A tyrosine on a helical face of the target lies among methionine, isoleucine and phenylalanine side chains, with a glutamate close by and a loop offering backbone hydrogen bonds alongside. The target is a GST C-terminal domain-containing protein from Pichia kluyveri, and the binder is a nanobody. Every structure here is computed, and every effect on binding is a judgment of a modelled interface rather than a measurement.

Target sequence: MTWATLYMEPNSGRSNWISDLGKYVGLDIESVDVKTVDNYKELFQLGKTPALITSDGFKLTEAVVIYVYIINSSSKPEFLGKNLKEKATNMKWLSFFNSDFIFAFIQAFFGTTDNDKSSGMEKIYNYTEYFNNELKEKKTKYLISDEILVADIVAYKIFHQFSIFGLSYDKYNKIAPYLESLKNHPILAPK

Starting nanobody: QVQLQESGGGLVQAGDSLRLSCAASGRTSRLGAMGWFRQAPGKEREFVAGINLESGSTHYADFVKGRFTISRDNVKNTVYLQMNSLKPEDTAVYYCAAALFSYTGNWDKAFVYWGQGTQVTVSS

The two are predicted to dock like this:
Amino acid sequence: MTWATLYMEPNSGRSNWISDLGKYVGLDIESVDVKTVDNYKELFQLGKTPALITSDGFKLTEAVVIYVYIINSSSKPEFLGKNLKEKATNMKWLSFFNSDFIFAFIQAFFGTTDNDKSSGMEKIYNYTEYFNNELKEKKTKYLISDEILVADIVAYKIFHQFSIFGLSYDKYNKIAPYLESLKNHPILAPK
Amino acid sequence: QVQLQESGGGLVQAGDSLRLSCAASGRTSRLGAMGWFRQAPGKEREFVAGINLESGSTHYADFVKGRFTISRDNVKNTVYLQMNSLKPEDTAVYYCAAALFSYTGNWDKAFVYWGQGTQVTVSS
């Protein structure tokens, strides 16, 4: 039985993996391309994606909030971390990637002036160096734990932005091996 | 944070050769790529050649047709543009440029540091 309907854009890295997240945690989520929905703003006033309606009628927006709600509603709430510190660290990385990092890409490639675009590129550089150093200093197999958590999935998705914009991260000695270690995760593996 | 200084421009005759140099200073360890652009009067700035500072791989605009070669000296943080068989249509201001990332496809969108330019004039 379908647990929820997800309104999404197939080409969006914020939303195109959410049904696979559902499958991984044991929840059946039906994805609907928002472009096929007449009068979408009648369902969600701001007209943005991703957006979720559960089978009992609960409506939810904001990508990070949707990830958290899905995982906590499932049989695998530990995908958000096993204890308070792991949960806080997951939320820190989700916030960092979904706000600071992705907005640096928007500024770099869609900014209004050359100075804005250069500032965005500097931010991407600084955030990428920061992340490489965090991977260098960690004492766990993955970013937060010896098991893959949701923050690792989002990290993988942010570095897909490098491919979209033609940027290379190969000079960073911790990032490429880290992403390679994630590529076969059920949420990320090619279907 | 990175300064680029071009040199080697001048007046030459058609068929001659010229070598441009670009010295990078400042925080050069951050650089992933360097390259050359040119701008003739009344025209848009156009990509000429680029080099990936990690791999050494090079890219050239189609109009180069093997006449120009980009190379580097990693010890001095310098890149060169060897320009052979020069034509009057090569007359332009040549700019050195640098990028924080090496690139897999979009060389013309990546460069954030620019030199002041050096004039190359090719007389018939």
């Amino acid at each position: 039985m379908t647990w929820a309907t997800l309104y999404m854009e197939p080409n969006s890295g914020r939303s195109n993996w959410i049904s696979d997240l559902g499958k991984y945690v044991g929840l059946d989520i039906e994805s609907v391309d928002v472009k096929t929905v007449d009068n979408y703003k009648e369902l969600f006033q701001l007209g943005k994606t991703p957006a979720l309606i559960t089978s009992d009628g609960f409506k939810l927006t904001e990508a990070v909030v949707i990830y958290v709600y899905i995982i906590n509603s499932s049989s695998k709430p530990e995908f958000l971390g096993k204890n308070l510190k792991e949960k806080a660290t997951n939320m820190k990385w989700l916030s960092f990637f979904n706000s600071d990092f992705i907005f640096a890409f928007i500024q770099a490639f869609f900014g209004t002036t050359d100075n804005d675009k250069s500032s965005g590129m500097e931010k991407i550089y600084n955030y990428t160096e920061y992340f490489n150093n965090e991977l260098k200093e960690k004492k766990t197999k993955y970013l937060i734990s010896d098991e893959i958590l949701v923050a690792d999935i989002v990290a993988y998705k942010i570095f897909h932005q490098f491919s979209i914009f033609g940027l290379s991260y190969d000079k960073y000695n911790k990032i490429a091996p880290y992403l390679e270690s994630l590529k076969n995760h059920p949420i990320l593996a090619p279907k | 944070q990175v300064q680029l200084q071009e040199s080697g421009g001048g007046l030459v005759q058609a068929g001659d050769s010229l070598r441009l140099s670009c010295a990078a200073s400042g925080r050069t360890s951050r650089l992933g790529a360097m390259g050359w652009f040119r701008q003739a009067p009344g025209k848009e700035r156009e990509f000429v050649a680029g080099i990936n500072l990690e791999s050494g791989s090079t890219h050239y605009a189609d109009f180069v047709k093997g006449r120009f070669t980009i190379s580097r000296d990693n010890v001095k943080n310098t890149v060169y543009l060897q320009m052979n068989s020069l034509k009057p249509e090569d007359t332009a201001v040549y700019y050195c440029a640098a990028a924080l990332f090496s690139y897999t496809g979009n060389w013309d969108k990546a460069f954030v540091y620019w030199g002041q330019g050096t004039q190359v004039t090719v007389s018939s």

Residues are numbered sequentially along each chain. That tyrosine is the target's Tyr125, which initially meets the binder's Arg30 in CDR1 and Leu100 and Phe101 in CDR3. Further along CDR3, Ser102 and Thr104 pair with the backbone of the target's loop. Each mutant is built on and compared with the parent sequence, meaning the best design so far.

Here's what R30K+V112I does to this binder: it raises predicted affinity. In CDR1, Lys30 keeps arginine's salt bridge to the target's Glu122, its packing on Tyr125 and its backbone hydrogen bond to Lys171, but gives up a hydrogen bond to Asn126. In CDR3, Ile112 touches the target's Ser118 and Met121 as valine did, and also reaches Glu122. The extra carbon may improve the fit, though this pair cannot separate the mutations. Both enter the parent sequence.

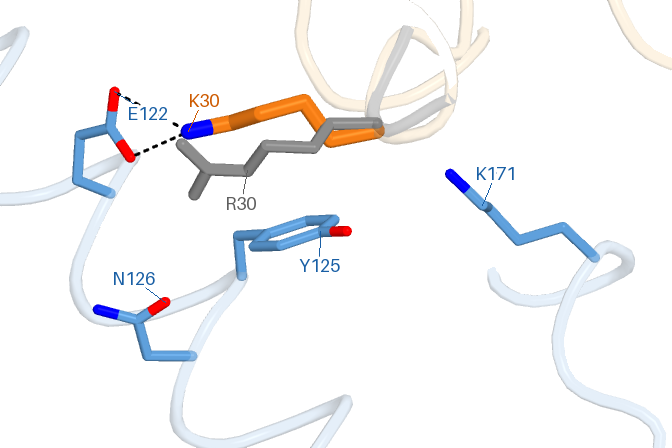
R30K, with the old side chain in gray, the new one in orange, and the target's Glu122, Tyr125, Asn126 and Lys171 in blue. The close-ups each come from a single predicted structure, whose polar contacts are dashed; some don't hold up in repeat predictions, and the text doesn't count them.

For L100I+F101L, the modelled result is a large loss of binding relative to the parent sequence. The binder's Leu100 lay against Glu122 and Tyr125, while Phe101 nestled among the target's Met121, Ile124, Tyr125, Phe162 and Leu167. The mutant has no reliable docked position. Leucine may be too small to replace the ring, or isoleucine's branching may distort CDR3.

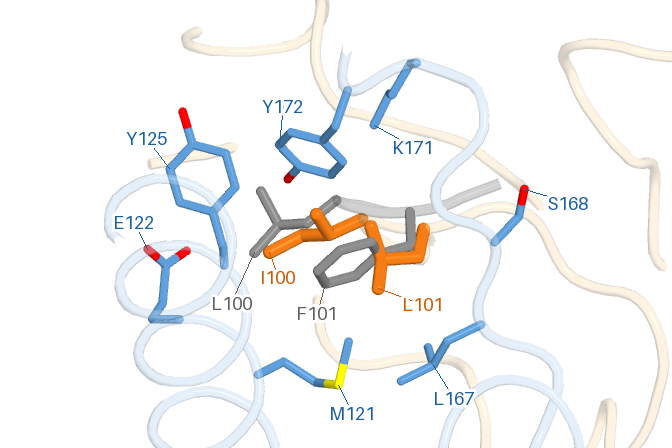
L100I+F101L near the target's Met121, Glu122, Tyr125 and Leu167.

K30R+L31P appears, in the prediction, to impair binding severely. The binder's Lys30 held the salt bridge to Glu122 and Leu31 only grazed the target's Lys171, but now the complex cannot be placed with confidence. Since arginine worked at position 30 in the starting model, suspicion falls on proline, which restricts the backbone and could reshape CDR1.

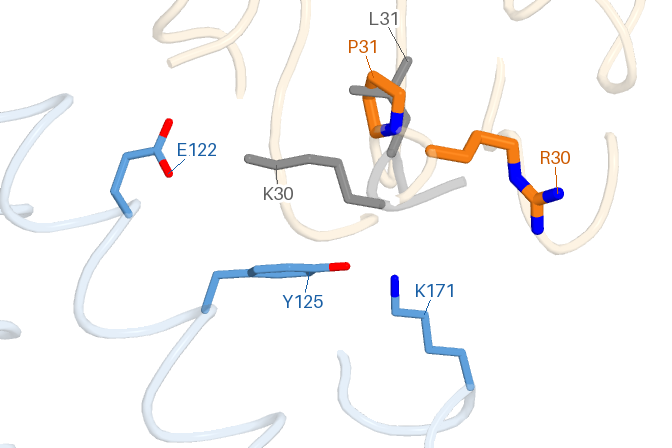
K30R+L31P beside the target's Glu122, Tyr125 and Lys171.

In silico, the affinity of K30R+I112R declines sharply, and again no dependable binding mode emerges. The binder's Ile112 had covered the target's Ser118, Met121 and Glu122. A long, charged arginine may suit that close packing poorly, although it is not tested apart from K30R. The parent sequence stands.

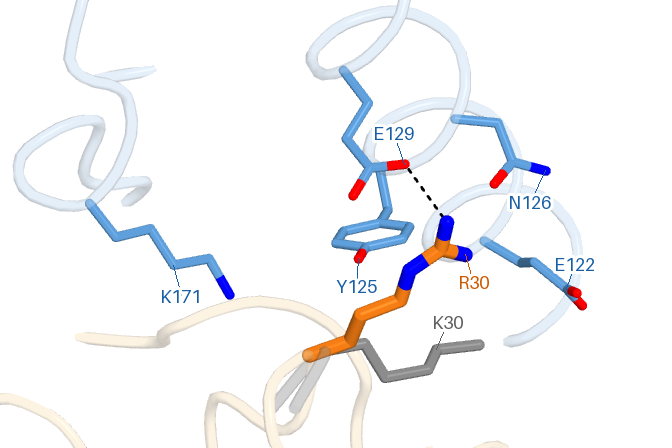
K30R with the target's Glu122, Tyr125, Asn126, Glu129 and Lys171.

Bottom line on E54D+Y103R: much better predicted binding. In CDR3, Arg103 retains tyrosine's packing on the target's Leu167 and adds hydrogen bonds to the backbone of Phe165 and Gly166, a natural role for a side chain rich in donors. In CDR2, the shorter Asp54 loses glutamate's contact with the target's Lys171, as Lys30 loses its backbone bond there. The new hydrogen bonds are a plausible source of the gain, and both mutations are carried forward.

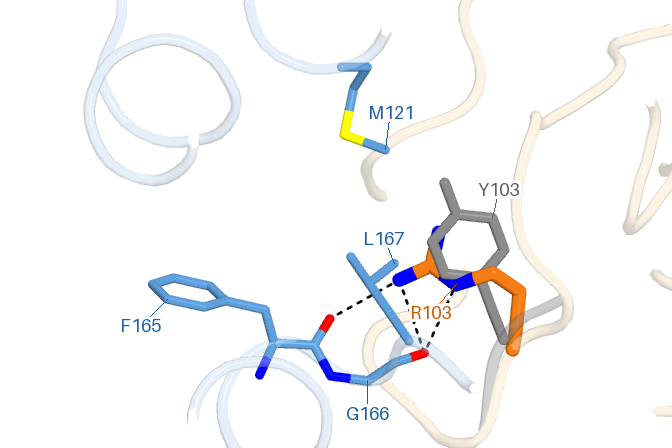
Y103R beside the target's Phe165, Gly166 and Leu167.

The way I read the models, L100K+R103I is a large loss for binding. The binder's Lys100 forms a salt bridge with Glu122, but Lys30 loses its own, and leucine's contact with the target's Met121 disappears. Ile103 merely brushes Gly166, without arginine's hydrogen bonds. The binder's Ala110 also leaves the target's Phe109 and Met121. New contacts, including a salt bridge from framework Arg45 to the target's Asp114, evidently do not compensate.

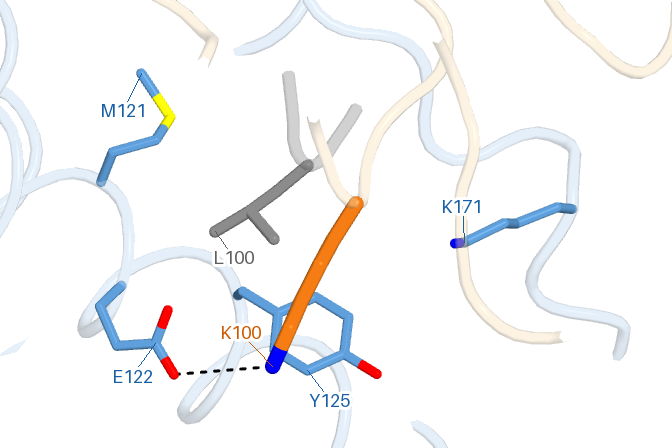
L100K with the target's Met121, Glu122, Tyr125 and Lys171.

Here's what R103N+Y113R does: it greatly lowers predicted affinity. The mutations replace two CDR3 hydrogen-bonding side chains, Arg103 at the target's Phe165 and Gly166, and Tyr113 at Glu122. Arginine might seem a good partner for that glutamate, but the mutant yields no trustworthy complex, and either change could be responsible.

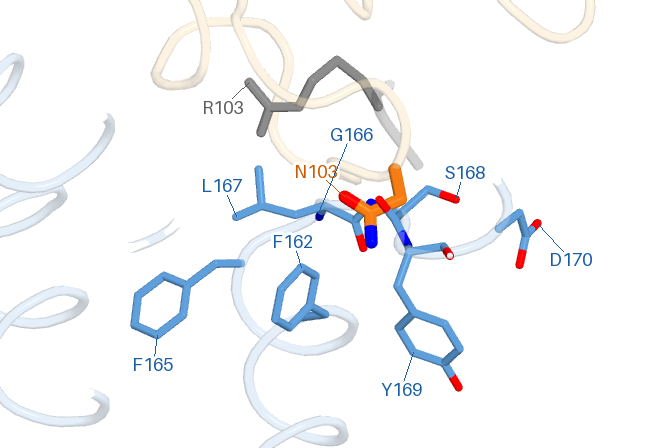
R103N, laid onto the earlier design's pose, near the target's Phe165, Gly166 and Leu167.

When R103L is examined, the computed result is a gain in binding over the parent sequence. Leucine gives up arginine's hydrogen bonds and only skims the target's Gly166 and Leu167, and the binder's Ala110 loses its packing. However, the binder's Gly105 now pairs backbone to backbone with Gly166, and Asn106 hydrogen-bonds to the backbone of Phe165. The benefit therefore seems indirect, with neighboring residues taking over the bonding to this stretch. Leu103 joins the parent sequence.

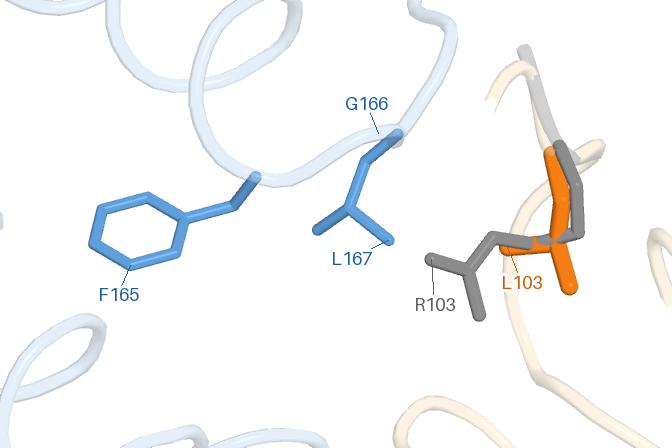
R103L next to the target's Phe165, Gly166 and Leu167.

N106E+I112K appears to weaken modelled binding greatly. The binder's Glu106 still touches Phe165 but loses the bond to its backbone, as expected if asparagine was donating a hydrogen that a carboxylate cannot supply. The Gly105 bond goes too. Lys112 trades isoleucine's contact with Glu122 for a hydrogen bond to the backbone of the target's Ala108 and packing on Lys117, where like charges may repel. Neither mutation is kept.

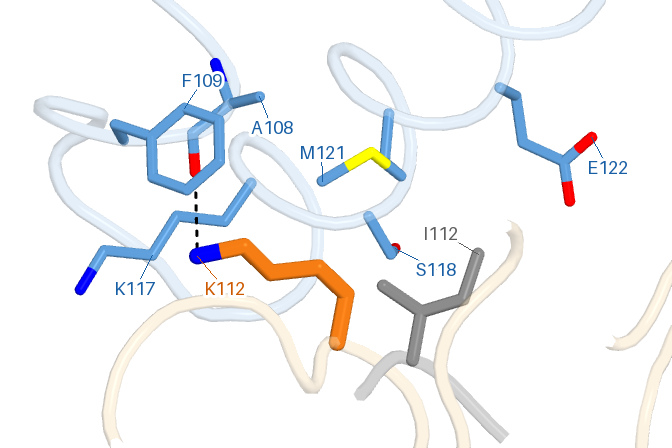
I112K among the target's Ala108, Lys117, Ser118, Met121 and Glu122.

In silico, N106L has lower affinity than the parent sequence. Leucine is close to asparagine in size and still rests on the target's Phe165, but it cannot hydrogen-bond to the backbone. This single mutation suggests that the polar amide contributes something packing alone does not replace.

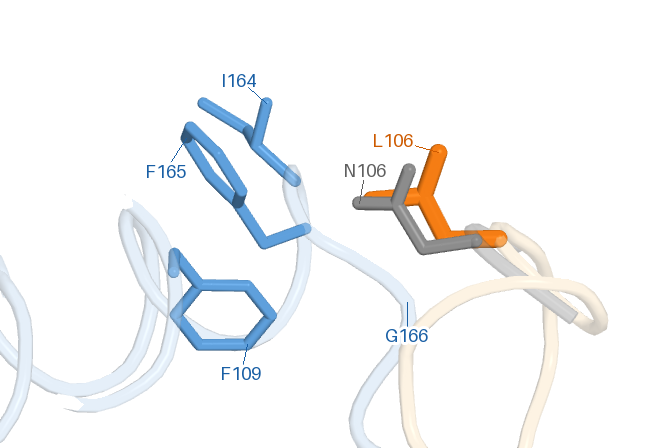
N106L beside the target's Ile164, Phe165 and Gly166.

Bottom line on K30R: predicted binding is essentially unaffected. Arginine and lysine both form the salt bridge with the target's Glu122 and lie against Tyr125, so the parent sequence keeps Lys30. In hindsight, this points toward L31P and I112R in the earlier losses and V112I in the first gain, though the background has since changed.

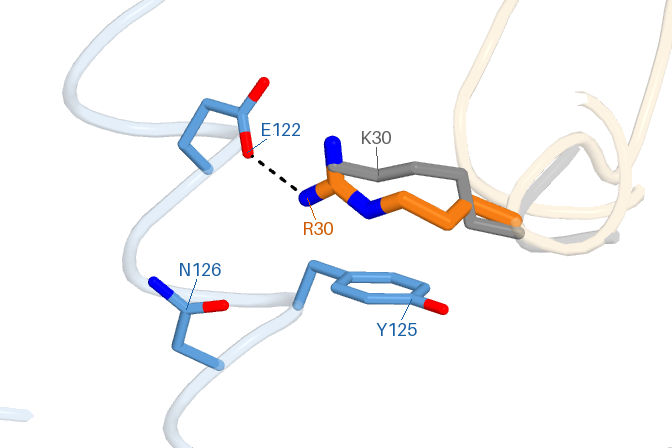
K30R with the target's Glu122, Tyr125 and Asn126.

As I see it, L100W is a predicted loss for binding. Tryptophan adds a hydrogen bond to the target's Glu122 and a backbone bond to Lys171, but loses leucine's contact with Met121. The binder's Lys30 switches its salt bridge from Glu122 to Glu129 and regains its own backbone bond to Lys171. As with lysine at position 100, engaging Glu122 from here seems to displace Lys30 while sacrificing hydrophobic packing.

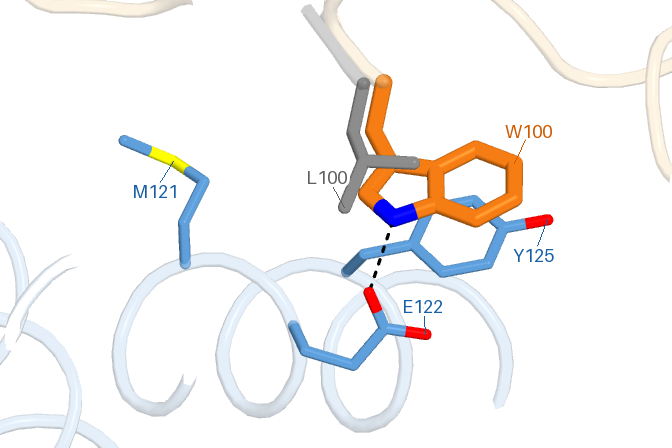
L100W against the target's Met121, Glu122 and Tyr125.

Here's what L103A does to the binder: it lowers computed affinity sharply. Leucine touched the target's Gly166 and Leu167 only lightly, and alanine keeps a faint contact with Gly166, while the binder's Phe101 gains one with Tyr172. These small shifts do not explain so large a drop. Leucine may help shape CDR3 in a way that contacts with the target do not reveal.

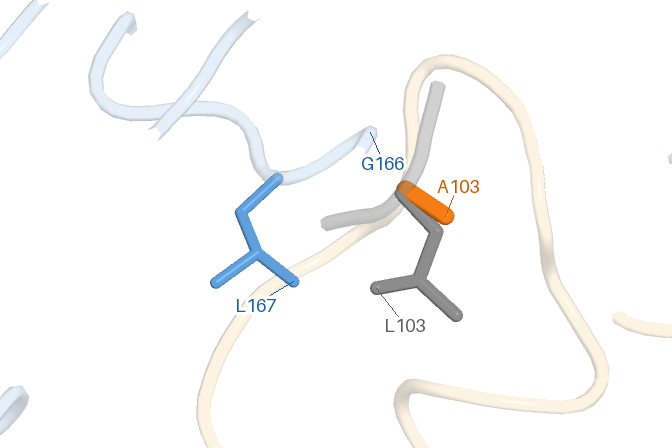
L103A near the target's Gly166 and Leu167.

For S102W, the model's verdict on binding is a large loss against the parent sequence. Tryptophan preserves serine's backbone pairing with the target's Ser168 and adds packing there, and the binder's Asp54 and Leu103 also gain contacts. But Phe101 loses the target's Met121 and Phe162, and Gly105 loses its bond to Gly166. The bulky ring probably shifts CDR3 out of its preferred seat.

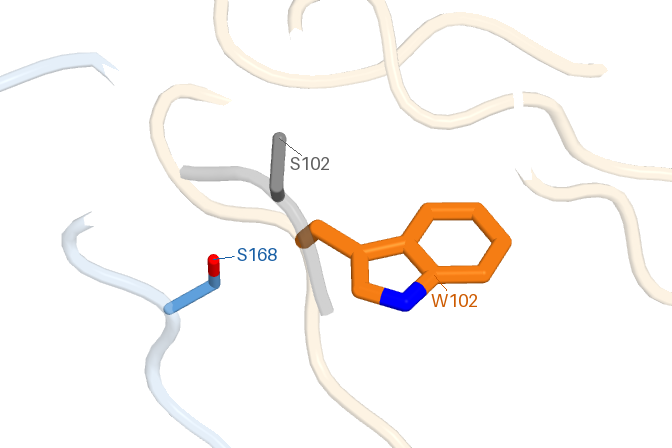
S102W beside the target's Ser168.

T104V+N106F appears to impair predicted binding badly. The binder's Val104 keeps threonine's backbone bond and packing at Gly166, while Phe106 touches the target's Phe165 without asparagine's hydrogen bond. Gly105 again loses its bond, and Phe101 parts from the target's Phe162. This agrees with the other substitutions at 106, although the missing threonine hydroxyl may also contribute.

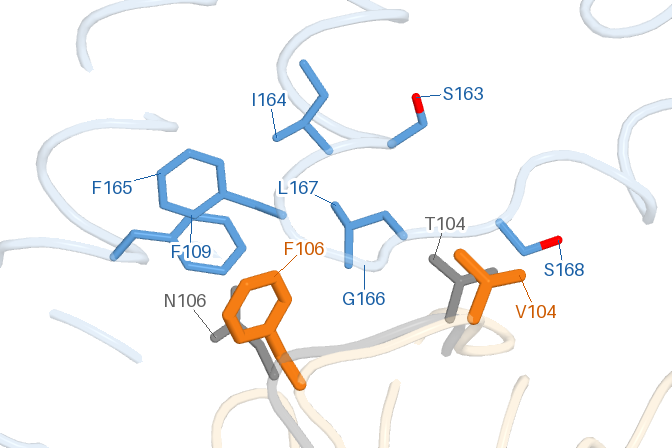
T104V+N106F along the target's Phe165, Gly166, Leu167 and Ser168.

In silico, the affinity of K30V+T104Q falls below that of the parent sequence. The binder's Val30 still touches Tyr125 but has no charge to pair with Glu122. Gln104 keeps the backbone bond to Gly166, adding a hydrogen bond to the backbone of the target's Ser163 and packing on Leu167. The lost salt bridge may outweigh these additions, but neither mutation is isolated.

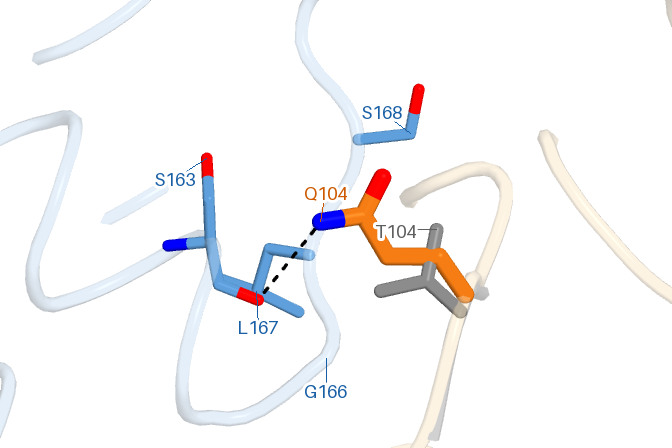
T104Q with the target's Ser163, Gly166, Leu167 and Ser168.

Bottom line on K30R+D54E: modelled binding is about the same. Arg30 reproduces lysine's contacts with the target's Glu122 and Tyr125, and Glu54 only grazes Lys171, where aspartate had no lasting contact. The parent sequence is retained. Because K30R alone was neutral, either acid seems acceptable at 54, which suggests that Y103R drove the gain it shared with E54D.

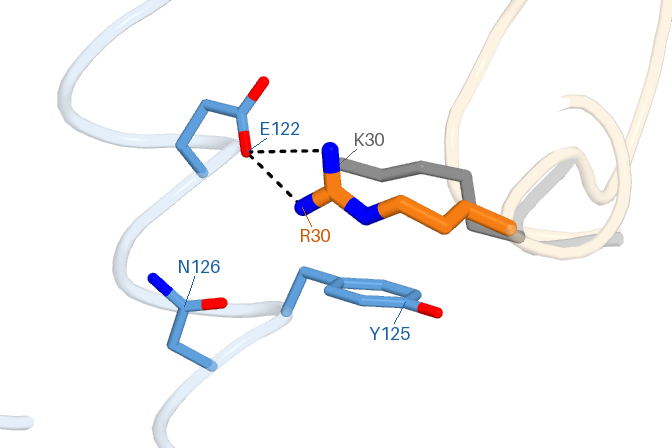
K30R near the target's Glu122, Tyr125 and Asn126.

The best design overall is the mutant produced by R103L, which differs from the start by R30K+E54D+Y103L+V112I. Its interface is modelled with confidence, and it is predicted to bind far better than the starting nanobody.

Final nanobody: QVQLQESGGGLVQAGDSLRLSCAASGRTSKLGAMGWFRQAPGKEREFVAGINLDSGSTHYADFVKGRFTISRDNVKNTVYLQMNSLKPEDTAVYYCAAALFSLTGNWDKAFIYWGQGTQVTVSS

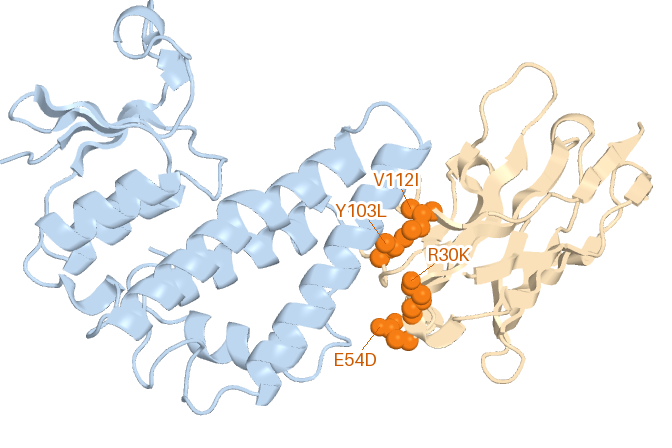
The whole final complex, with the target in pale blue, the binder in pale orange and the side chains that differ from the start as orange spheres.

On the target's helical face, the predictions favor hydrophobic packing with polar partners for Glu122. The binder's Phe101 fills the patch formed by Met121, Ile124, Tyr125, Phe162 and Leu167, supported by Leu100 and Ile112 against Met121. Lysine or arginine at binder position 30 supplies the salt bridge to Glu122, and Tyr113 adds a hydrogen bond. The cases for Phe101, Ile112 and Tyr113 rest on their contacts and on paired mutations only.

From the target's Phe165 to Ser168, the predictions favor hydrogen bonds to the backbone, made by the main chain of the binder's Ser102, Thr104 and Gly105 and by the amide of Asn106. Leucine does best of the residues tried at 103 despite its light contact, while position 54 accepts either acid. The models argue against tryptophan at 100 or 102, alanine at 103 and replacing Asn106, and more tentatively against proline at 31 and positive charge at 100 or 112. Above all, they disfavor winning a new contact at the cost of the packing on Met121 or the bonds along this stretch of backbone.